Student: The target is a HicB-like antitoxin domain-containing protein from the Microgenomates group: MSKTPPRLTDKFQIQKKRVILDTMKTNILKYNVIIKKEDKYFVAYVPTLGISDFGKSLEEAKKNVKAAITVHVEGLIKTKSEVPPPDNEDFYISQAEITINKNPKFAY

The starting nanobody, numbered sequentially along its chain, is: QVQLQESGGGLVQPGGSLRLSCAASGTGFSLKVIGWYRQAPGKERELVASISGLLRIRYAESVEGRFTISRDNVKNTLYLQMNSLKPEDTAMYYCRDLVGTSWGQGTQVTVSS

In silico complex, binder last:
Amino acid sequence: MSKTPPRLTDKFQIQKKRVILDTMKTNILKYNVIIKKEDKYFVAYVPTLGISDFGKSLEEAKKNVKAAITVHVEGLIKTKSEVPPPDNEDFYISQAEITINKNPKFAY
Amino acid sequence: QVQLQESGGGLVQPGGSLRLSCAASGTGFSLKVIGWYRQAPGKERELVASISGLLRIRYAESVEGRFTISRDNVKNTLYLQMNSLKPEDTAMYYCRDLVGTSWGQGTQVTVSS
């Protein structure tokens, strides 16, 4: 389906919005987060940055570690330090189930 | 990669105080959730307290109000101030990166008259 061209007023609003975007630089950085449950809490870990945080729920742990990432990366930028590159490559986690005929001794 | 070494345990009377130290070497100490665990004879290991890089803190209910966790990112050291100690606090105490899988030798705390 084709869209009708915007009216003059619409073009002014679109142009004004684009000028604002052109003068502001926004960087979106993605870092992989691994979360495990430990007792009643969720611990979130960011391997690339060596950052961790925790929360009482999966969502809280994600929020808290995102805040920790943000504070750390902003601190690096302010001090003109190098920032570890974001995780742009595909990342996969799975489990492998095995069956064994003997009782193992686990290292705790 | 952070390596941790516990110290500061000992024998103390009920009601007494101890301060445990956890010296970190390696990199990234200030960014990690690090905590204290304890294991009494015949019991499972339990988390006593943890602290994040943004100073988010949690305590087990059994120690809240009596124990204080803190970190010194200049000295790369984690502390556990234990006040109003009780015989039930007797255990081997471990500091640990909560993401890690290994345990140190720990430091023994014994509370008895």

Tutor: The structures and binding effects here are model predictions, so experiments might show something different.

Student: Will the target be bound less tightly after the nanobody mutations R58Y and L98A?

Tutor: No, more tightly, the model predicts, so both carry forward. Tyr58 in CDR2 lies against target Tyr41 and Phe54, as arginine did. Ala98 in CDR3 keeps leucine's contact with target Val43 and backbone hydrogen bond to target Lys36. Binder Leu47 and Ser50 now engage target Tyr41 too. A ring may suit this aromatic patch, but neither mutation can be credited alone.

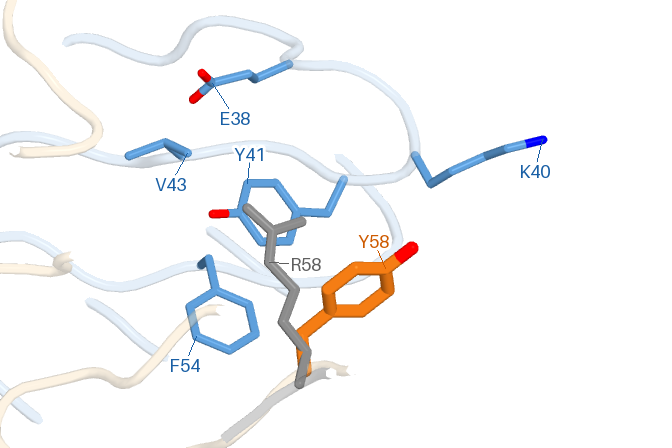
R58Y near target Tyr41 and Phe54, with the old side chain gray, the new one orange and target residues blue. Dashes in these pictures mark polar contacts in a single prediction; the text counts only contacts that most of the models share.

Student: What is the expected outcome of Y58F with T101S?

Tutor: Likely comparable to the best design so far, which stays. Phe58 keeps the aromatic contacts and adds target Lys40, while CDR3 position 101 loses its faint touch on target Tyr108. The hydroxyl at 58 appears dispensable.

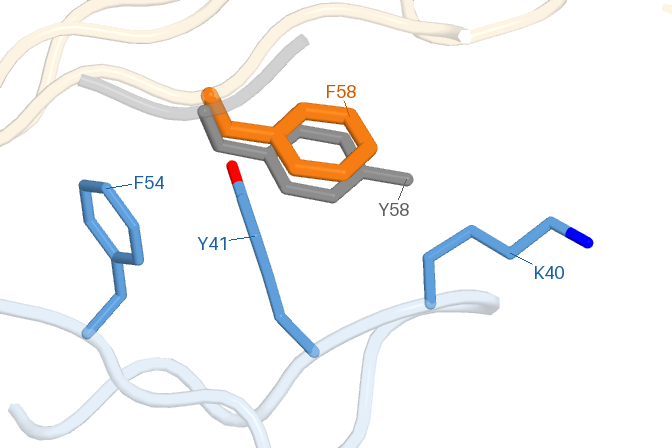
Y58F beside target Lys40, Tyr41 and Phe54.

Student: Does the S50L mutant still hold onto the target as well as before?

Tutor: Yes, and it is predicted to hold even better, so Leu50 is kept. This CDR2 position trades a hydrogen bond to target Tyr41 for contact with target Phe54, and binder Val99 gains a backbone hydrogen bond to target Lys36. Covering a hydrophobic ring is probably worth more than serine's polar bond.

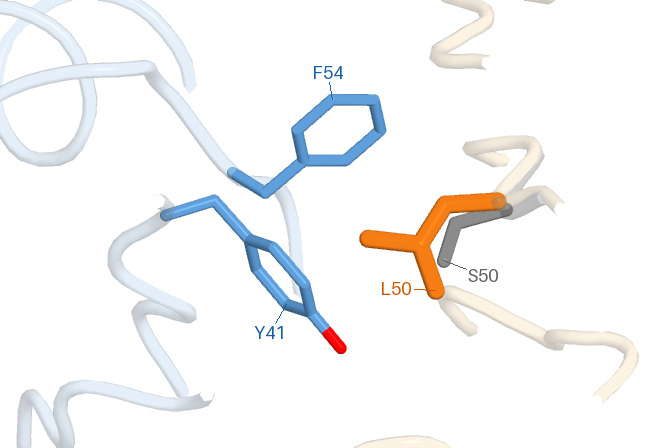
S50L with target Tyr41 and Phe54.

Student: Does R56G with A98D improve binding, or is it a liability?

Tutor: It's a severe predicted liability, and we drop it. The model cannot place this binder reliably, so there are no new contacts to read. Glycine removes the CDR2 arginine's salt bridge to target Asp53 and its contacts with target Phe54 and Asn64. Aspartate puts a charge where alanine met hydrophobic target Val43. Either could be responsible.

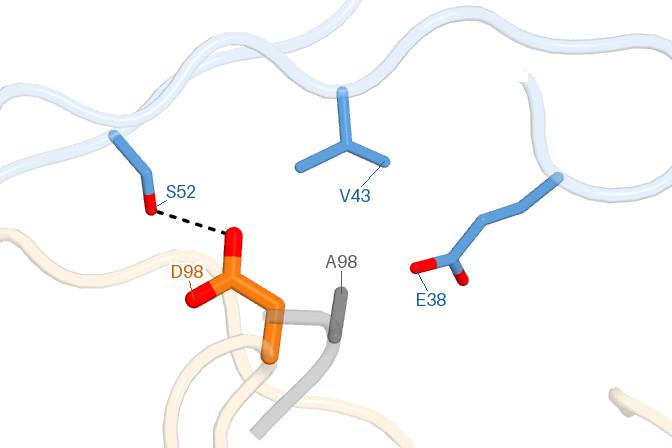
A98D near target Glu38, Val43 and Ser52.

Student: Will L31A with R96E loosen binding?

Tutor: Yes, greatly, by prediction. Ala31 in CDR1 keeps the backbone hydrogen bond with target Ser52 and still meets target Ile51, but no longer reaches target His72. In CDR3, Arg96 formed a salt bridge with target Glu38, despite lying near the positive target Lys36; Glu96 makes no lasting contact. Both losses may matter.

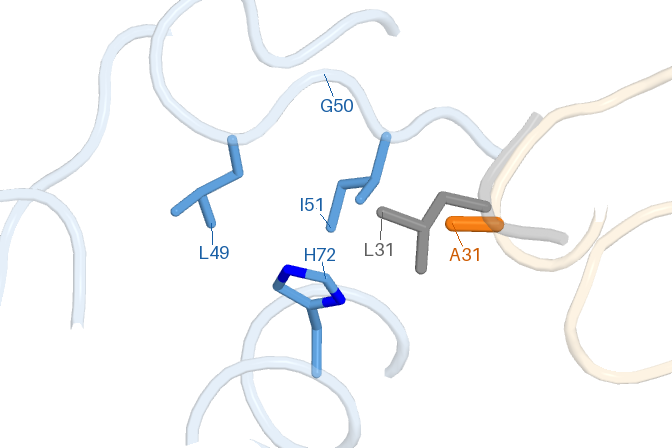
L31A among target Leu49, Gly50, Ile51 and His72.

Student: How is S30R expected to compare with the best design so far?

Tutor: Binding is likely impaired, so serine stays. Neither side chain at this CDR1 position contacts the target consistently, which leaves the drop unexplained.

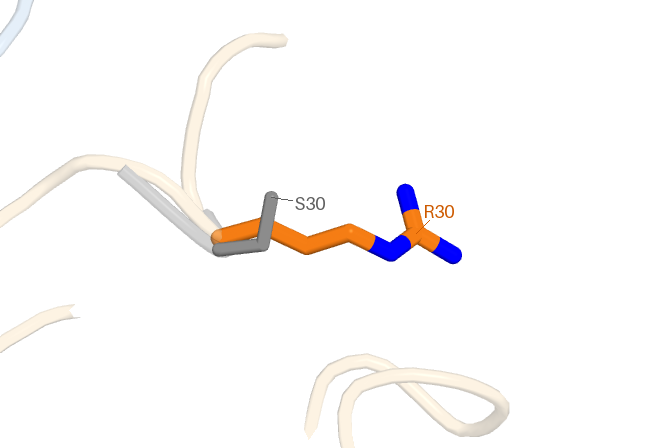
S30R, with no target residue close enough to draw.

Student: Does the mutant with L54F and G100Y hold on as well?

Tutor: No, it is modelled as holding less well. Phe54 in the binder's CDR2 adds target Ile51 to leucine's contact with target Ala68. Tyr100 in CDR3 only grazes target Lys36, as glycine did, and target Tyr45. The contacts show no clear cause, though the rings may be awkward to accommodate.

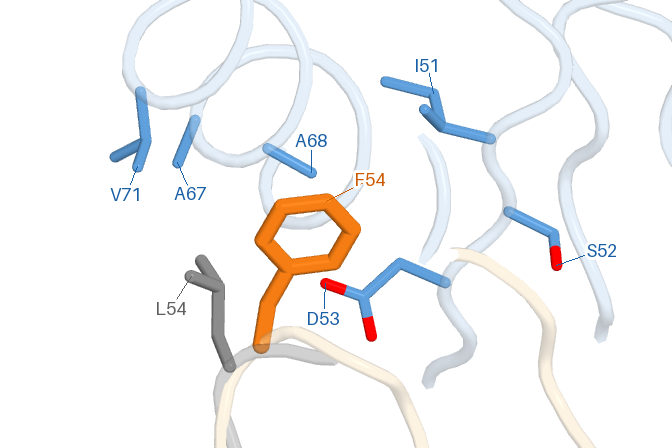
L54F near target Ile51, Ala67, Ala68 and Val71.

Student: Is L50S with V99T a help or a liability?

Tutor: A predicted liability. Ser50 regains its hydrogen bond to target Tyr41 but leaves target Phe54, undoing the earlier gain. Thr99 in CDR3 still meets target Tyr45 but lacks valine's backbone bond to target Lys36. The reversal at 50 could be enough, so threonine's share is unclear.

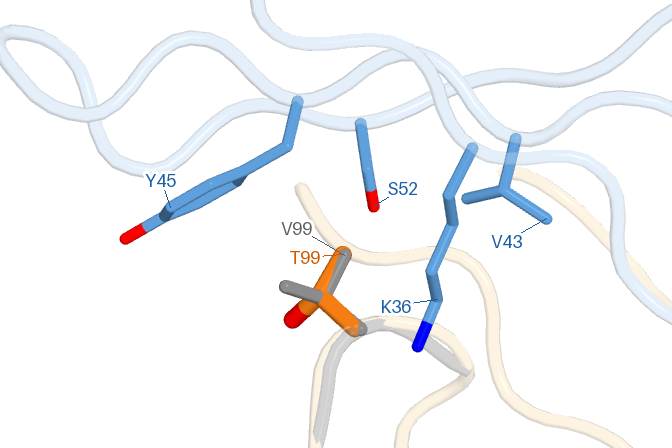
V99T near target Lys36, Val43 and Tyr45.

Student: Will the target be bound less tightly after K32E?

Tutor: Yes, less tightly in the prediction. Lysine at this CDR1 position only brushes target Gly50 and Ser52, and glutamate does the same while grazing target Tyr45. Such faint contacts don't explain the loss.

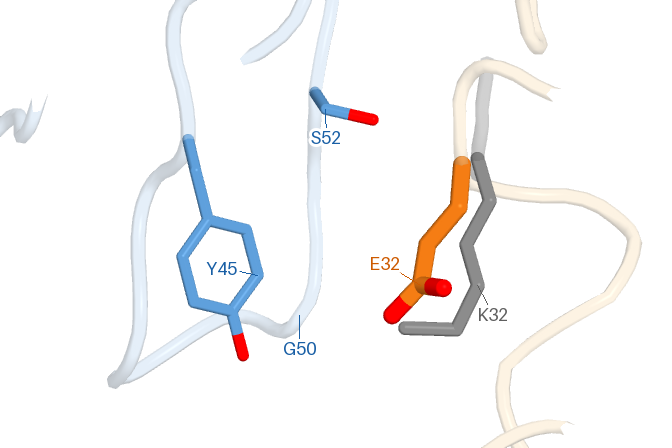
K32E near target Tyr45, Gly50 and Ser52.

Student: What should we expect from L50Y with R56Y?

Tutor: Binding is likely much impaired. Tyr50 keeps target Phe54, adds target Tyr41 and Val43, and hydrogen-bonds to target Glu38. Tyr56 stays close to target Asp53, Phe54 and Asn64, but the salt bridge is gone, as is binder Val99's backbone bond to target Lys36. The rings may crowd the interface; extra contacts need not mean a better fit.

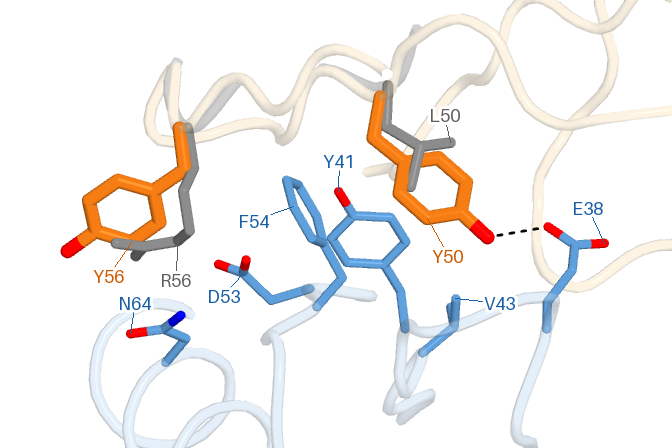
L50Y and R56Y with target Glu38, Tyr41, Val43, Asp53, Phe54 and Asn64.

Student: Does the S52N and V99F mutant keep its grip?

Tutor: Yes, just as well by prediction, so the best design so far is unchanged. Asn52 in CDR2 keeps serine's contact with target Phe54 and adds a hydrogen bond to target Asp53. Phe99 extends beyond target Tyr45 to Ile34, Ile35, Lys36 and Val43. The mutations might each be neutral, or they might offset one another.

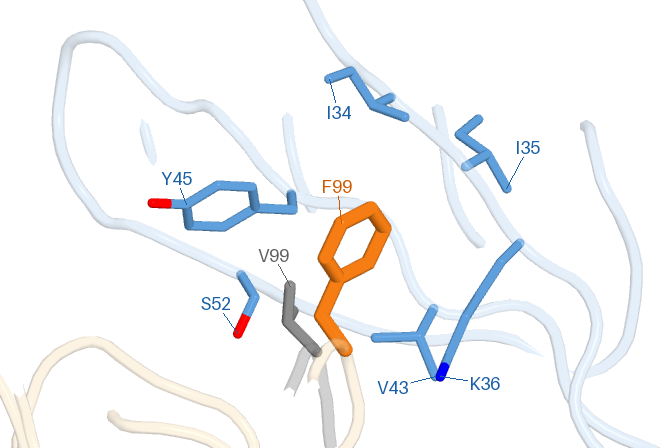
V99F with target Ile34, Ile35, Lys36, Val43 and Tyr45.

Student: Does L31N with K32Y improve binding or harm it?

Tutor: The model says it harms it. Asn31 keeps target Ile51 and the backbone bond with target Ser52 but, like alanine, loses target His72. Tyr32 settles against target Gly50, which lysine only brushed. A short polar residue may replace Leu31 poorly, though losing Lys32 could also contribute.

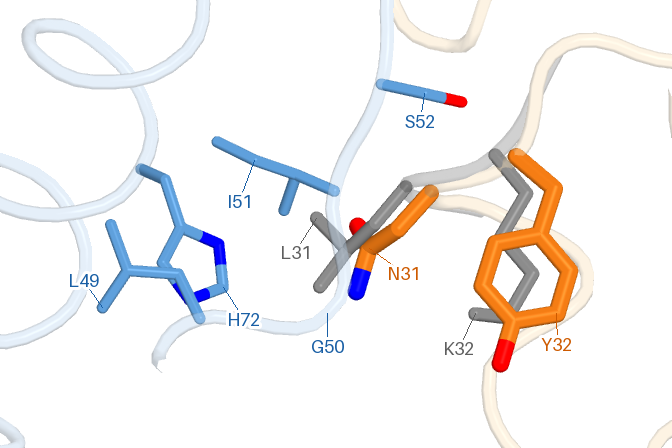
L31N and K32Y near target Gly50, Ile51, Ser52 and His72.

Student: Will V33L with V99L weaken binding?

Tutor: Yes, the predicted weakening is large. Both leucines reach target Val43, but backbone hydrogen bonds disappear: from binder positions 31 and 33 to target Ser52, and from 99 to target Lys36. Since the larger phenylalanine was tolerated at 99, I suspect that Leu33 in CDR1 pushes the backbones apart.

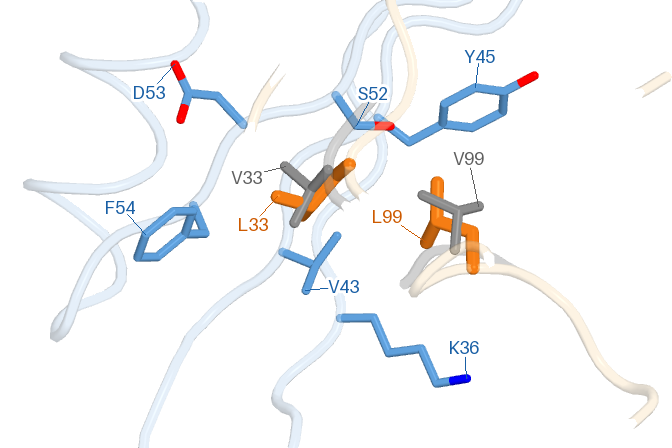
V33L and V99L near target Lys36, Val43, Tyr45, Ser52 and Phe54.

Student: What is the expected outcome of I57T?

Tutor: Likely comparable, so we keep isoleucine. Either side chain at this CDR2 position just skims target Phe54. Framework Tyr37 loses its hydrogen bond to target Glu38, apparently at little cost.

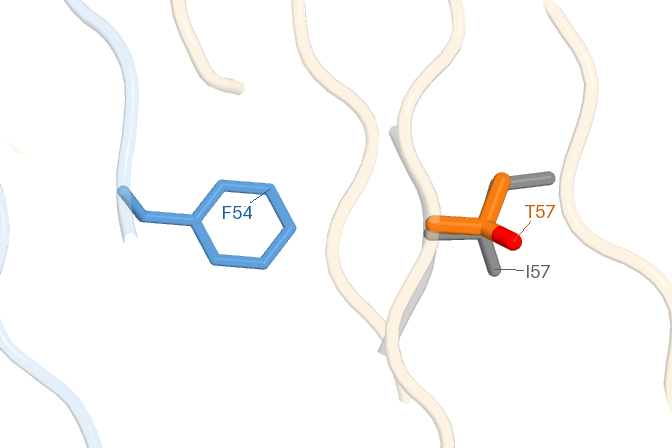
I57T near target Phe54.

Student: Does the mutant with G53F and V99F hold on as well as before?

Tutor: Yes, and even better in the model, so both carry forward. Gly53 in CDR2 had no stable contact, whereas Phe53 rests against target Ile51 and the helical residues Ala68, Val71 and His72. Phe99 again spreads over the target's strands around Ile34 and Tyr45. Its earlier pairing was neutral, which hints that filling the hydrophobic space by the helix matters, although G53F is not tested alone.

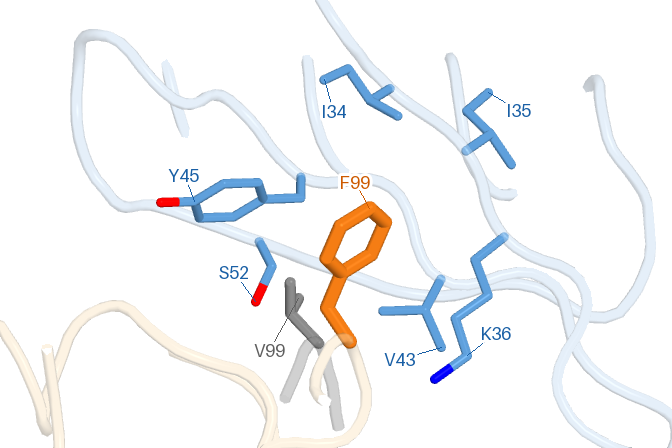
V99F beside target Ile34, Ile35, Lys36, Val43 and Tyr45.

Student: Is V33A with F53L an improvement or a liability?

Tutor: A liability, the model predicts. Ala33 keeps valine's backbone bond to target Ser52 and its contacts along target Ser52, Asp53 and Phe54. Binder Leu53 retains only target Ala68. That points to the lost ring, though alanine may also fill its space less well.

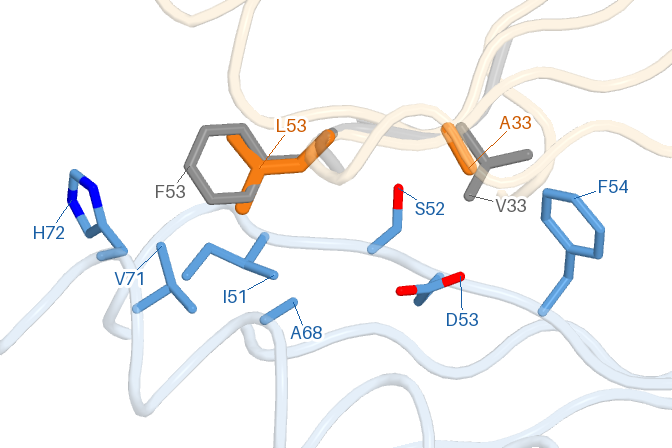
V33A and F53L with target Ile51, Ser52, Phe54, Ala68, Val71 and His72.

Student: Will the target be held less tightly after L31K and R96F?

Tutor: Yes, far less tightly, by prediction. Lys31 preserves leucine's contacts and adds a hydrogen bond to the backbone of target Leu49. Phe96 loses the salt bridge with target Glu38, and binder Ala98 loses its backbone bond to target Lys36. Both mutants lacking Arg96 fare very badly, suggesting it matters, but both also change Leu31.

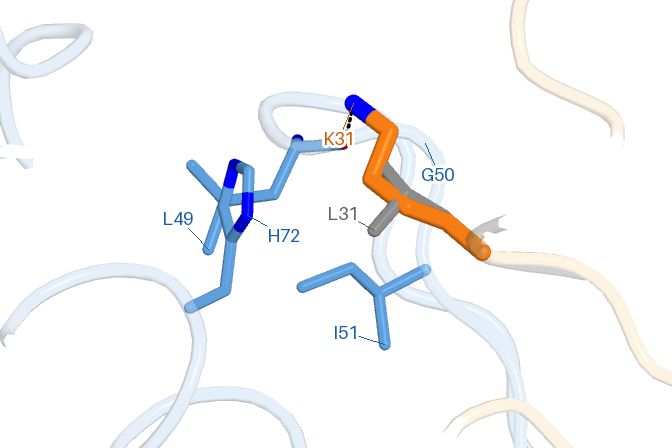
L31K among target Leu49, Gly50, Ile51 and His72.

Student: What is expected of L31R with F99V?

Tutor: Likely impaired binding. Arg31 also bonds to the backbone of target Leu49, but loses target Gly50, and binder Phe53 slips off target Ile51. Val99 gives up the ring's broad coverage, keeping target Tyr45 and the backbone bond to target Lys36. Either mutation could account for the decline.

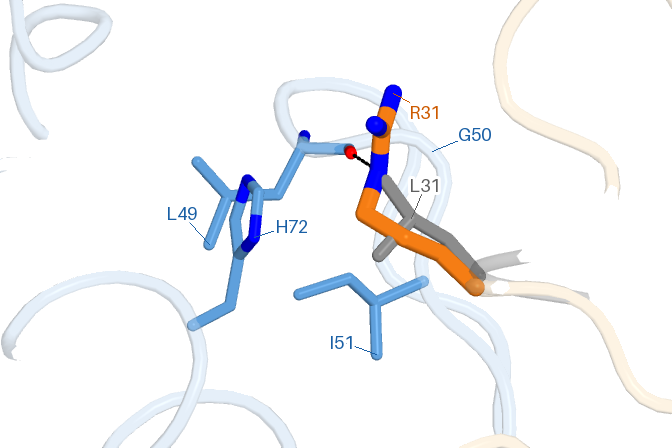
L31R near target Leu49, Gly50, Ile51 and His72.

Student: Does the R56N mutant still hold on as well?

Tutor: Yes, just as well in the prediction, so Arg56 stays. Asparagine gives up the salt bridge and target Asn64, but hydrogen-bonds to target Asp53 and the backbone of target Phe54. Binder Ser52 also gains a bond to target Asp53. Well-placed polar bonds can apparently stand in for the charge.

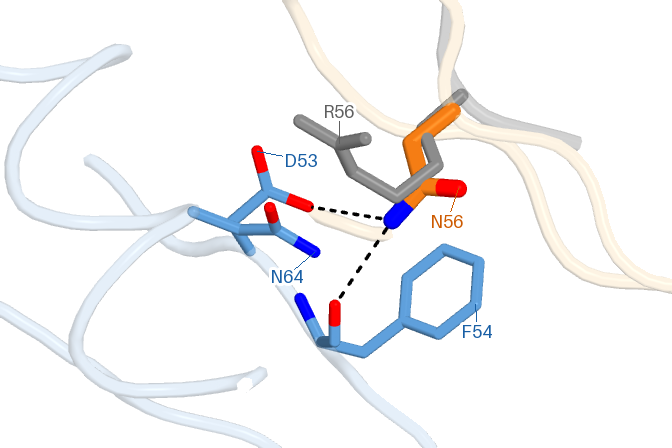
R56N with target Asp53, Phe54 and Asn64.

Student: Which design is best overall?

Tutor: The one carrying S50L, G53F, R58Y, L98A and V99F, with a confidently modelled interface and far better predicted binding than the start: QVQLQESGGGLVQPGGSLRLSCAASGTGFSLKVIGWYRQAPGKERELVALISFLLRIYYAESVEGRFTISRDNVKNTLYLQMNSLKPEDTAMYYCRDAFGTSWGQGTQVTVSS

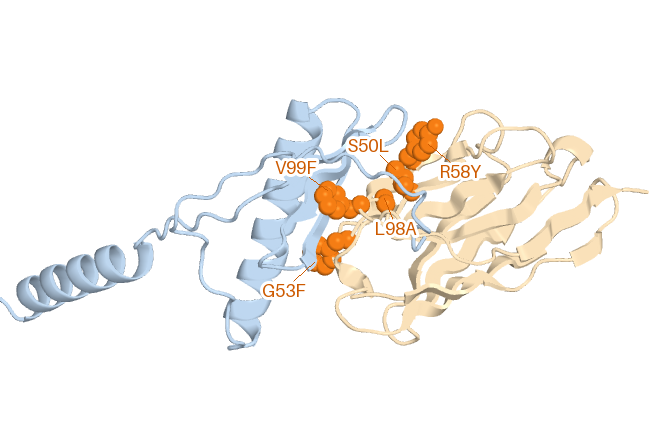
The final complex, with the target pale blue, the binder pale orange and side chains that differ from the start as orange spheres.

Student: What does this target want from a binder?

Tutor: The predictions favor hydrophobic coverage around intact backbone hydrogen bonds. Binder Leu31 and Val33 bond to target Ser52, while Ala98, Phe99 and Gly100 bond to target Lys36. Leucine at 50 and tyrosine or phenylalanine at 58 cover target Phe54. Phenylalanine at 53 and leucine at 54 meet the target's helix, and phenylalanine at 99 covers its strands. Among polar contacts, the predictions favor Arg96 facing target Glu38, and arginine or asparagine at 56 facing target Asp53.

They disfavor arginine at 30 and glutamate at 32, for unclear reasons, and serine at 50. More tentatively, since these mutations come in pairs, they argue against replacing Leu31 or Arg96, enlarging Val33, shrinking Phe53, putting aspartate at 98 or glycine at 56, and adding rings at 50, 54, 56 or 100.